A binder for this site had to solve two chemical problems at once: covering a patch of leucines and aromatic rings, and accommodating the charged side chains around it. Greasy surfaces gain from being hidden from water, whereas charges resist burial unless they find a partner. The target was a putative SnoaL-like aldol condensation-catalyzing enzyme from Streptomyces, and the binder was a nanobody. All structures and binding effects described here were computed, and none was measured.

Target sequence: MSTPEQNRELVLTAFDTLFGKRDYEAAQEFWSEDYRQHSRHIPPGREGLFDLVRALPATLRYDNQLAVAEGDYVMLYGRYSGTGDAAAVVADVVHVENGRLTEHWDVWEDEASRAESASGLPMFGDHFPPDRAG

Starting nanobody: EVQLVESGGGLVQPGRSLTLSCAASGFTFSLYSMTWYRQAPGKQRELVAFISSDSIEYADSVKGRFTISRDNAKNSIYLQMNSLRPEDTALYYCAAMRVRGSSGWDVDRYWGQGTQVTVSS

Folding the sequences together gives this model.
Amino acid sequence: MSTPEQNRELVLTAFDTLFGKRDYEAAQEFWSEDYRQHSRHIPPGREGLFDLVRALPATLRYDNQLAVAEGDYVMLYGRYSGTGDAAAVVADVVHVENGRLTEHWDVWEDEASRAESASGLPMFGDHFPPDRAG
Amino acid sequence: EVQLVESGGGLVQPGRSLTLSCAASGFTFSLYSMTWYRQAPGKQRELVAFISSDSIEYADSVKGRFTISRDNAKNSIYLQMNSLRPEDTALYYCAAMRVRGSSGWDVDRYWGQGTQVTVSS
């Protein structure tokens, strides 16, 4: 049984391997063959996840703001950019078992511009996305 | 309506070659990434080859032997399979995937029915 801190490090490394490096052969060592996901955006299984990432532009970037672990779960608050006109701010929840990522949930929102923000504060980091005019 | 139709499967001897085709209709073909998958009895489906506007990728087990190509004018992809081995025996499927939406994560995905490749002596 891995500690929560070990699970946190594992998941962050897995995310960098897949979304940062796009190294699918290495990523197979992190995602289990029985991997299941509940995302509205990701097709079934490990295959669905990897195929989705393959179809994303080479400009894809993942940035993590916060990762916390409790027991066998890791929750990440992050931002996926370079895939469309707006970035996506995503809470990812990952279950870890036997040193592998086995199950995943997420909640997605398009990153709000300053004009779209009711609070006047950014959804991610300290700054709103750059204005399209500037 | 969307259709993906595979063809070109058959029985071949080890060391021989075979070309698979996948003809697509019912969507704007050039906007989709295309994948060949295969599944042998009792095994999990695996990616064989992937092609997009920007990249081509192969499974390690087929690198140097298989070549994926696409012809947008004919709405088709192909898989040239050289130096075939008994381990390549499987049902081969093509699939199409497009991501869209403001953030680029809304998925359209379509599957073909498959064509059988059998490699035996």

Residues are numbered sequentially along each chain, without an antibody numbering scheme. In the starting model, the nanobody's third binding loop, CDR3, placed Trp105 among the target's Leu52, Leu56, Leu60, Tyr80 and Trp108. Arg109 of the same loop formed salt bridges with target Glu47 and Asp51, while Phe50 and Glu57 of CDR2 met target Arg54. Each mutant was made from, and compared with, the best nanobody so far, called the template.

The first mutant carried R109G in CDR3, and its predicted binding was sharply reduced. The arginine had rested against target Pro43 while pairing with the acidic Glu47 and Asp51. With glycine there, the nanobody could not be placed reliably on the target. Glycine removes charge and bulk together and also loosens the backbone, so any of these could have contributed.

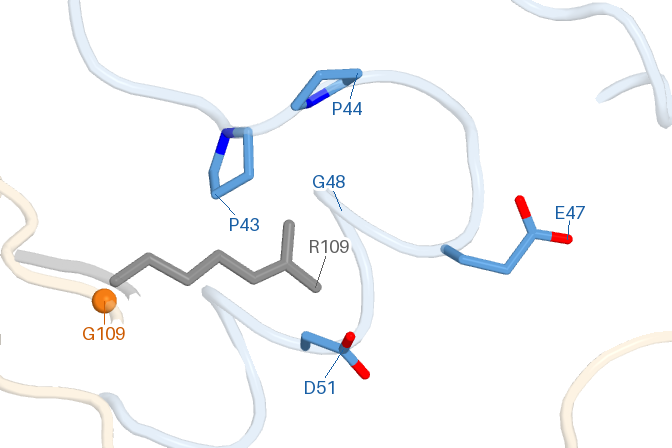
R109G is shown near target Pro43, Glu47 and Asp51, with the old side chain in gray, the new one in orange and target residues in blue, as in all the close-ups. These views use one predicted model apiece and draw its polar contacts as dashes; the text follows the consensus of the predictions, so the two can differ.

Together, M97I and G101M in CDR3 improved predicted binding. Ile97 kept the methionine's contacts with target Asp51 and Ala55 but no longer reached Leu52. Gly101 had made no steady contact, whereas Met101 lay against target Leu56, Pro57 and Thr83. Burying more nonpolar surface was a plausible source of the gain, although the mutations were not tested apart and several other contacts shifted. Both entered the template.

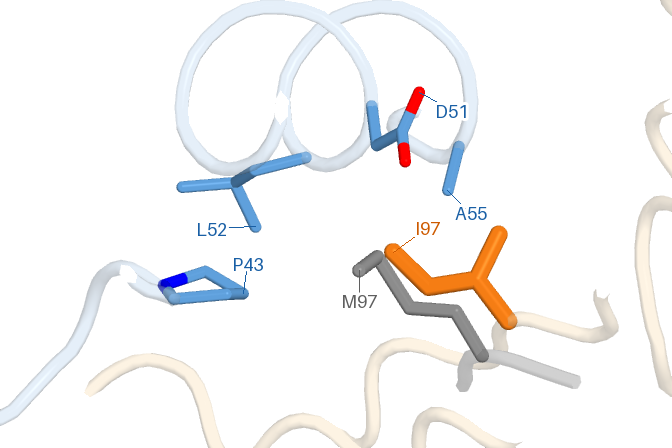
M97I is shown with target Pro43, Asp51, Leu52 and Ala55.

With E57L in CDR2, predicted binding was greatly reduced. The glutamate had touched target Tyr24 and formed a salt bridge with Arg54, and the leucine mutant had no dependable binding pose. Leucine is similar in size but cannot pair with a positive charge, which suggested that the carboxylate was what counted.

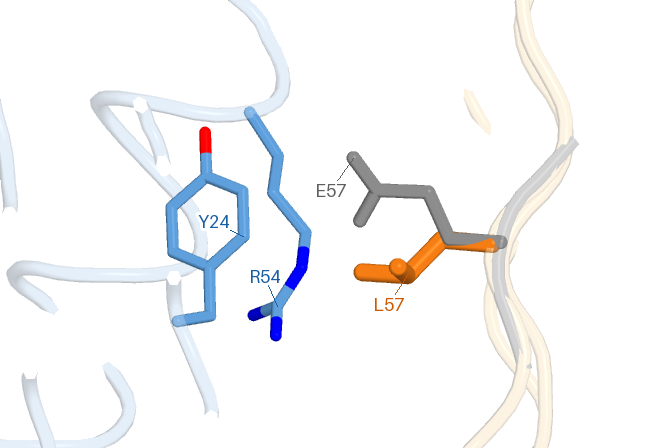
E57L is laid onto the template's pose beside target Tyr24 and Arg54.

W105F, an exchange of aromatic rings in CDR3, reduced predicted binding by a wide margin. Phenylalanine retained the backbone hydrogen bond to target His41 and still met Leu52, Leu56 and Trp108, but it lost Leu60 and Tyr80. The smaller ring probably could not span the space that tryptophan filled. A substitution that looks conservative in a sequence can be severe in a pocket.

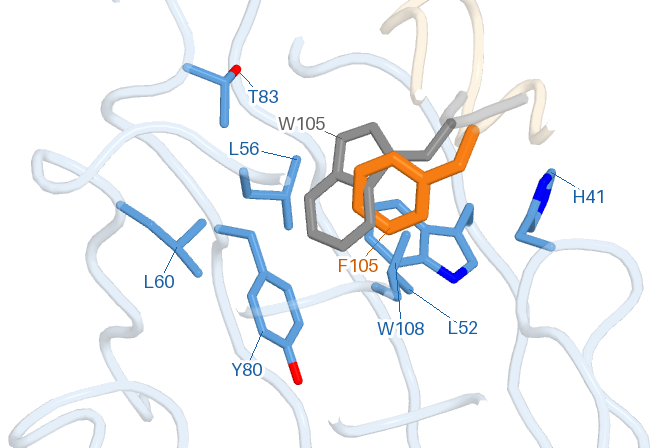
W105F is shown among target His41, Leu52, Leu56, Leu60, Tyr80 and Trp108.

Pairing M101L with W105F also left predicted binding much reduced. Leu101 kept target Leu56 and Thr83 and exchanged Pro57 for Trp108. Phe105 now touched only target His41 and Leu52, without the backbone hydrogen bond. The leucine evidently did not compensate for the smaller ring, though its own effect could not be separated.

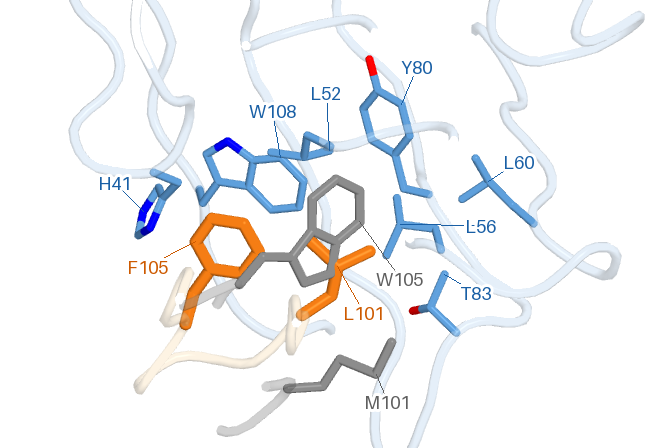
W105F and M101L are shown with target His41, Leu52, Leu56, Thr83 and Trp108.

The next mutant combined F50E in CDR2 with R109H in CDR3, and predicted binding was strongly reduced. No trustworthy complex emerged. Phe50 had lain against target Arg54, and although glutamate might seem a natural partner for arginine, it gives up a broad aromatic face. Histidine is short and mostly neutral, making it a doubtful replacement opposite target Glu47 and Asp51. Either mutation, or both, could have been responsible.

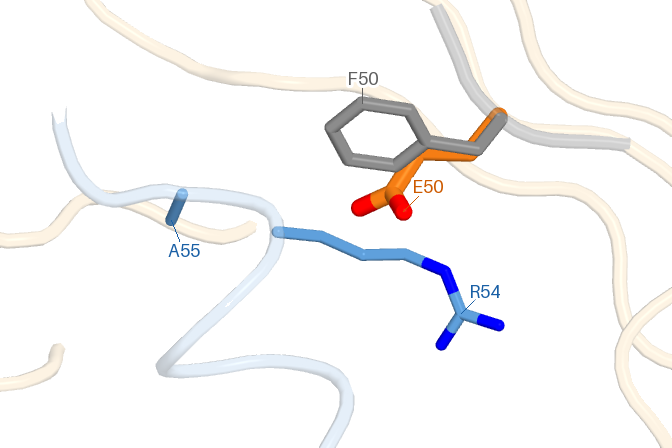
F50E is laid onto the template's pose next to target Arg54 and Ala55.

Predicted binding was reduced when I97M was made together with R109Q. Met97 touched target Asp51 and Ala55, just as isoleucine had. Gln109, however, only grazed target Pro43, and the salt bridges to Glu47 and Asp51 were gone. Glutamine is polar but uncharged, so the missing charge was the likelier explanation.

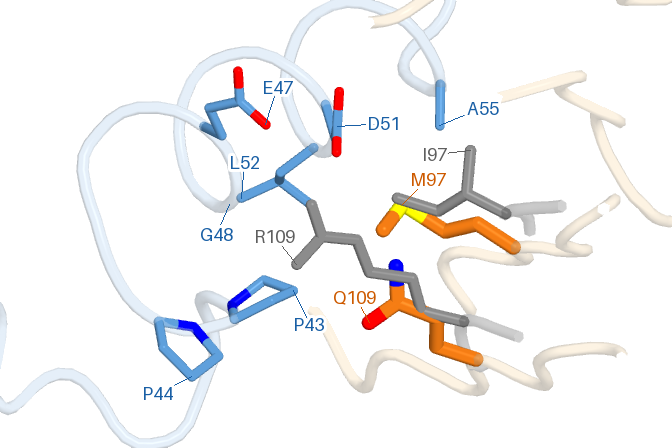
I97M and R109Q are shown with target Pro43, Glu47, Asp51 and Ala55.

V99I with W105L, both in CDR3, sharply reduced predicted binding. Val99 had sat against target Leu52 and Leu56, which the nanobody's tryptophan also touched. The mutant's placement was too uncertain for new contacts to be read. Losing the large ring was a reasonable suspect after W105F, but crowding by the isoleucine could not be excluded.

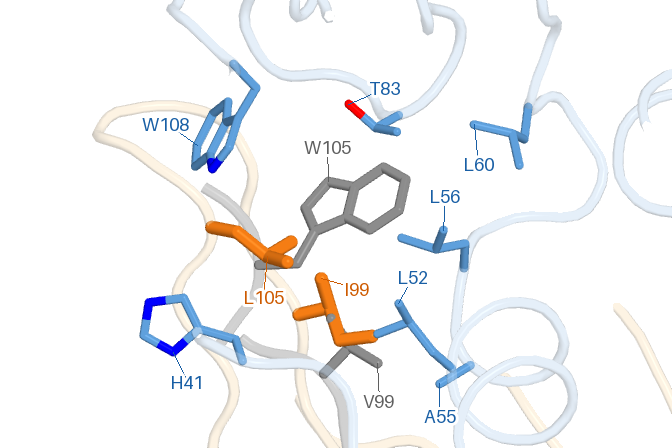
W105L and V99I are shown near target His41, Leu52, Ala55, Leu56 and Trp108.

For I97M combined with S102K, predicted binding was improved. Met97 reached target Pro43 and Leu52 in addition to Asp51 and Ala55, as might suit a longer, more flexible chain lying along a helix. Ser102 had brushed target Asp85, but Lys102 found no lasting partner, so there was no salt bridge to credit. Elsewhere, the nanobody's Asp54 gained a hydrogen bond to the backbone of target Ala58, and its Met101 moved from target Pro57 to Tyr80. The gain could be assigned only to the pair, which was carried forward, restoring the original residue at position 97.

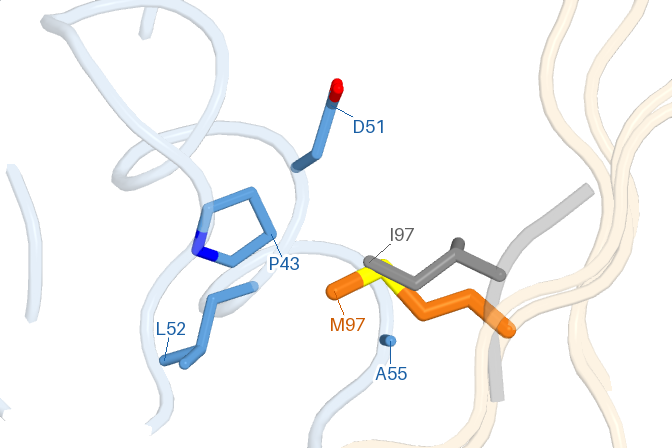
I97M is shown beside target Pro43, Asp51, Leu52 and Ala55.

The adjacent CDR3 mutations G104N and W105V greatly reduced predicted binding. Position 104 merely traded a glancing contact with target Trp108 for one with Arg40. Val105 kept the backbone hydrogen bond to target His41 and touched Trp108, but Ile42, Leu52, Leu56 and Tyr80 were beyond its reach. The backbone bond apparently could not stand in for a side chain that filled the pocket.

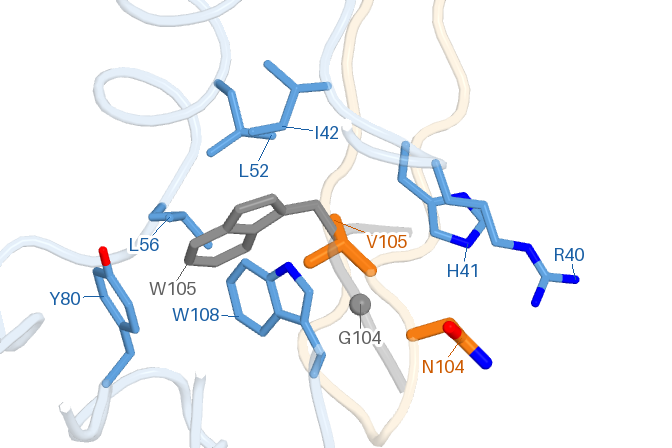
W105V and G104N are shown with target Arg40, His41, Ile42, Leu52, Leu56, Tyr80 and Trp108.

When D54M in CDR2 accompanied S103K in CDR3, predicted binding was heavily reduced. Met54 lay against target Pro57 and Ala58 but lost the aspartate's hydrogen bond to the Ala58 backbone. Lys103, like the serine, only skimmed target Trp108 and Asp110. The lost bond may have mattered, as may the addition of a long, charged chain that formed no salt bridge.

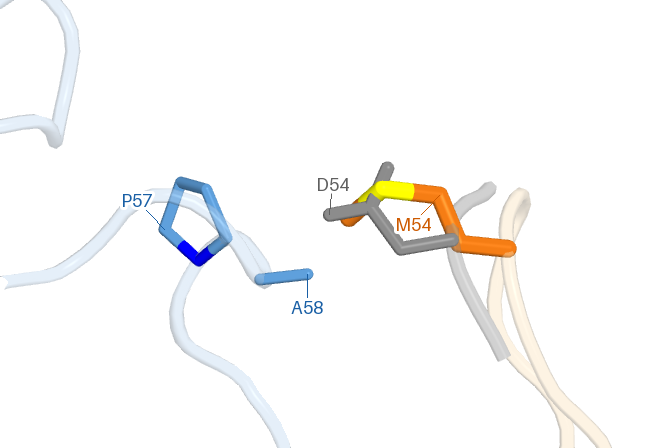
D54M is shown next to target Pro57 and Ala58.

S103G on its own improved predicted binding. Where serine had made only faint contact with target Trp108 and Asp110, glycine formed a backbone hydrogen bond to Asp110, on one of the target's strands. Meanwhile, the nanobody's Trp105 lost its backbone bond to target His41. Having no side chain probably let the loop settle more comfortably against the strand, and Gly103 joined the template.

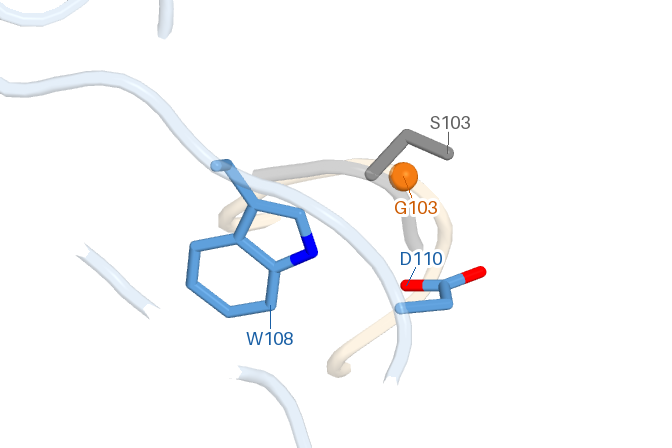
S103G is shown with target Trp108 and Asp110.

The mutant bearing D54R in CDR2 and R100I in CDR3 had far weaker predicted binding. Arg54 of the nanobody made no steady contact, giving up the aspartate's hydrogen bond and packing with target Ala58. Ile100 lost the arginine's slight contact with target Asp85, and its neighbor Met101 lost a backbone bond to that residue. Replacing the nanobody's Asp54 had again coincided with a large loss, though again alongside another mutation.

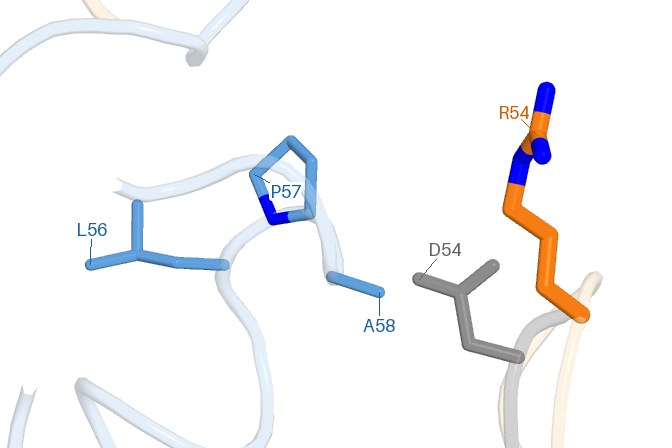
D54R is shown near target Leu56, Pro57 and Ala58.

M97V plus G103R strongly reduced predicted binding. The short valine kept target Ala55 but lost Asp51 and Leu52. Arg103 replaced the backbone bond to target Asp110 with a salt bridge, while the nanobody's Arg109 lost its own bridge to target Asp51. The new charge pair seemingly did not repay what was lost along the helix.

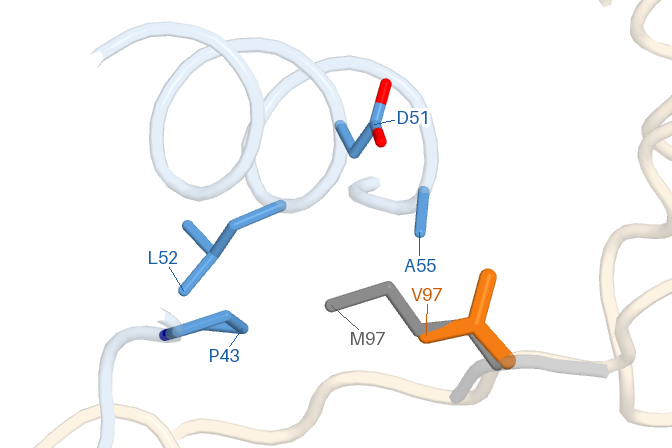
M97V is shown with target Pro43, Asp51, Leu52 and Ala55.

With G103R and W105F together, predicted binding was again much reduced. Arg103 kept a backbone bond to target Asp110, added one to His41 and formed a salt bridge with Glu109. Phe105 lacked the tryptophan's contacts with target Ile42 and Tyr80. Extra polar contacts appeared unable to make up for a less completely filled pocket, and the arginine may have carried its own cost.

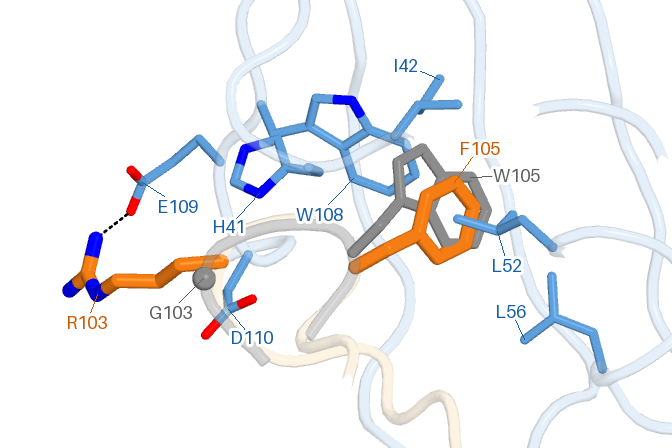
W105F and G103R are shown among target His41, Ile42, Trp108, Glu109 and Asp110.

The single mutation R109F reduced predicted binding. In this template the arginine had packed and paired with target Asp51, whereas phenylalanine found no stable contact. The bond from the nanobody's Gly103 to target Asp110 also disappeared. Bulk alone seemed a poor substitute for positive charge at this acidic edge.

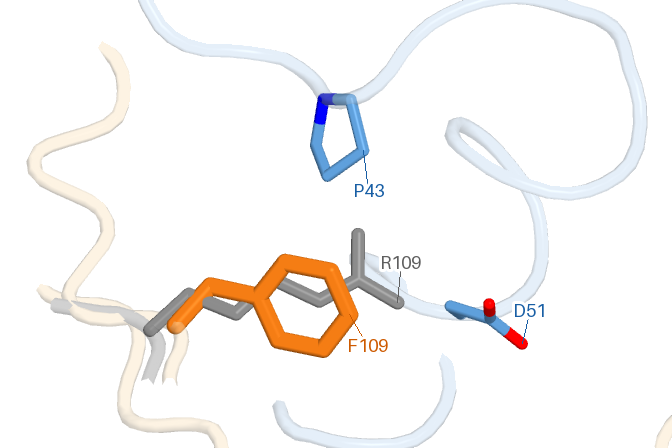
R109F is shown beside target Pro43 and Asp51.

Predicted binding was reduced by F50M in CDR2. Methionine still lay against target Arg54, so the local contacts did not explain the result, although the nanobody's Gly103 again lost its bond to target Asp110. One possibility was that a flat aromatic ring supports an arginine side chain better than a flexible chain does.

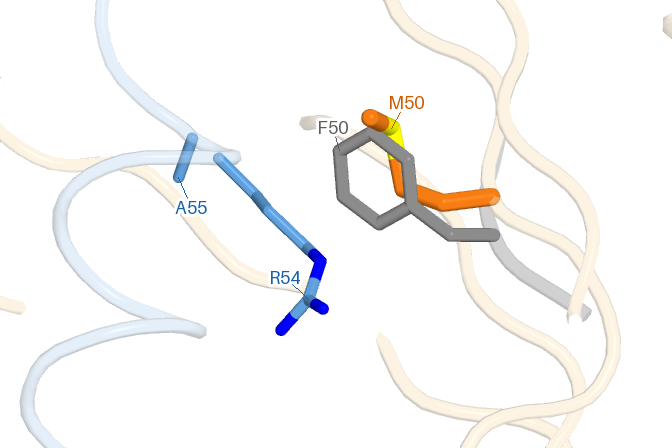
F50M is shown with target Arg54 and Ala55.

The best design overall was the template that emerged from S103G. It differed from the start by G101M, S102K and S103G, and its predicted binding was greatly improved, with a confidently modelled interface.

Final nanobody: EVQLVESGGGLVQPGRSLTLSCAASGFTFSLYSMTWYRQAPGKQRELVAFISSDSIEYADSVKGRFTISRDNAKNSIYLQMNSLRPEDTALYYCAAMRVRMKGGWDVDRYWGQGTQVTVSS

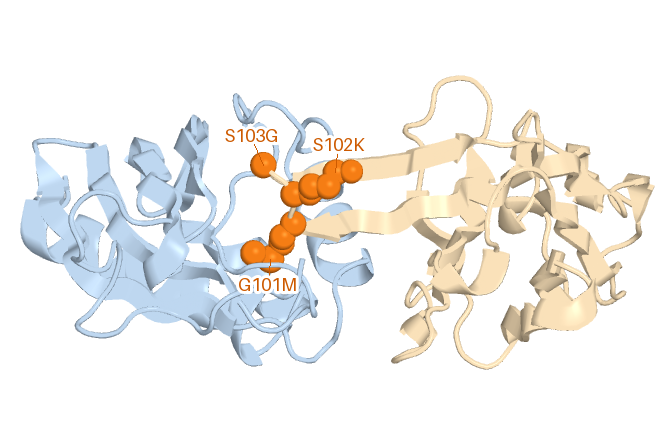
The whole final complex is shown with the target in pale blue, the nanobody in pale orange and the side chains that differ from the start as orange spheres.

The predictions favored a binder with a large hydrophobic center in CDR3. Tryptophan at 105 filled the space among target Ile42, Leu52, Leu56, Tyr80 and Trp108. Beside it, Met97 and Val99 covered the target helix around Leu52 and Ala55, and Met101 reached toward target Tyr80 and the loop from Thr83 to Ala87, although these supporting residues were never varied alone. Glycine was preferred at 103, where the backbone met target Asp110, while Lys102 had no clear contact role.

Around that center, the predictions favored matched partners: a positive side chain at 109 for target Asp51, an acid at 57 and an aromatic ring at 50 for target Arg54, and, less certainly, an aspartate at 54 for the backbone of target Ala58. They argued against shrinking Trp105, neutralizing Glu57 or Arg109 and, tentatively, placing long basic side chains at 103. New polar contacts did not pay when the same mutant gave up hydrophobic packing at the center.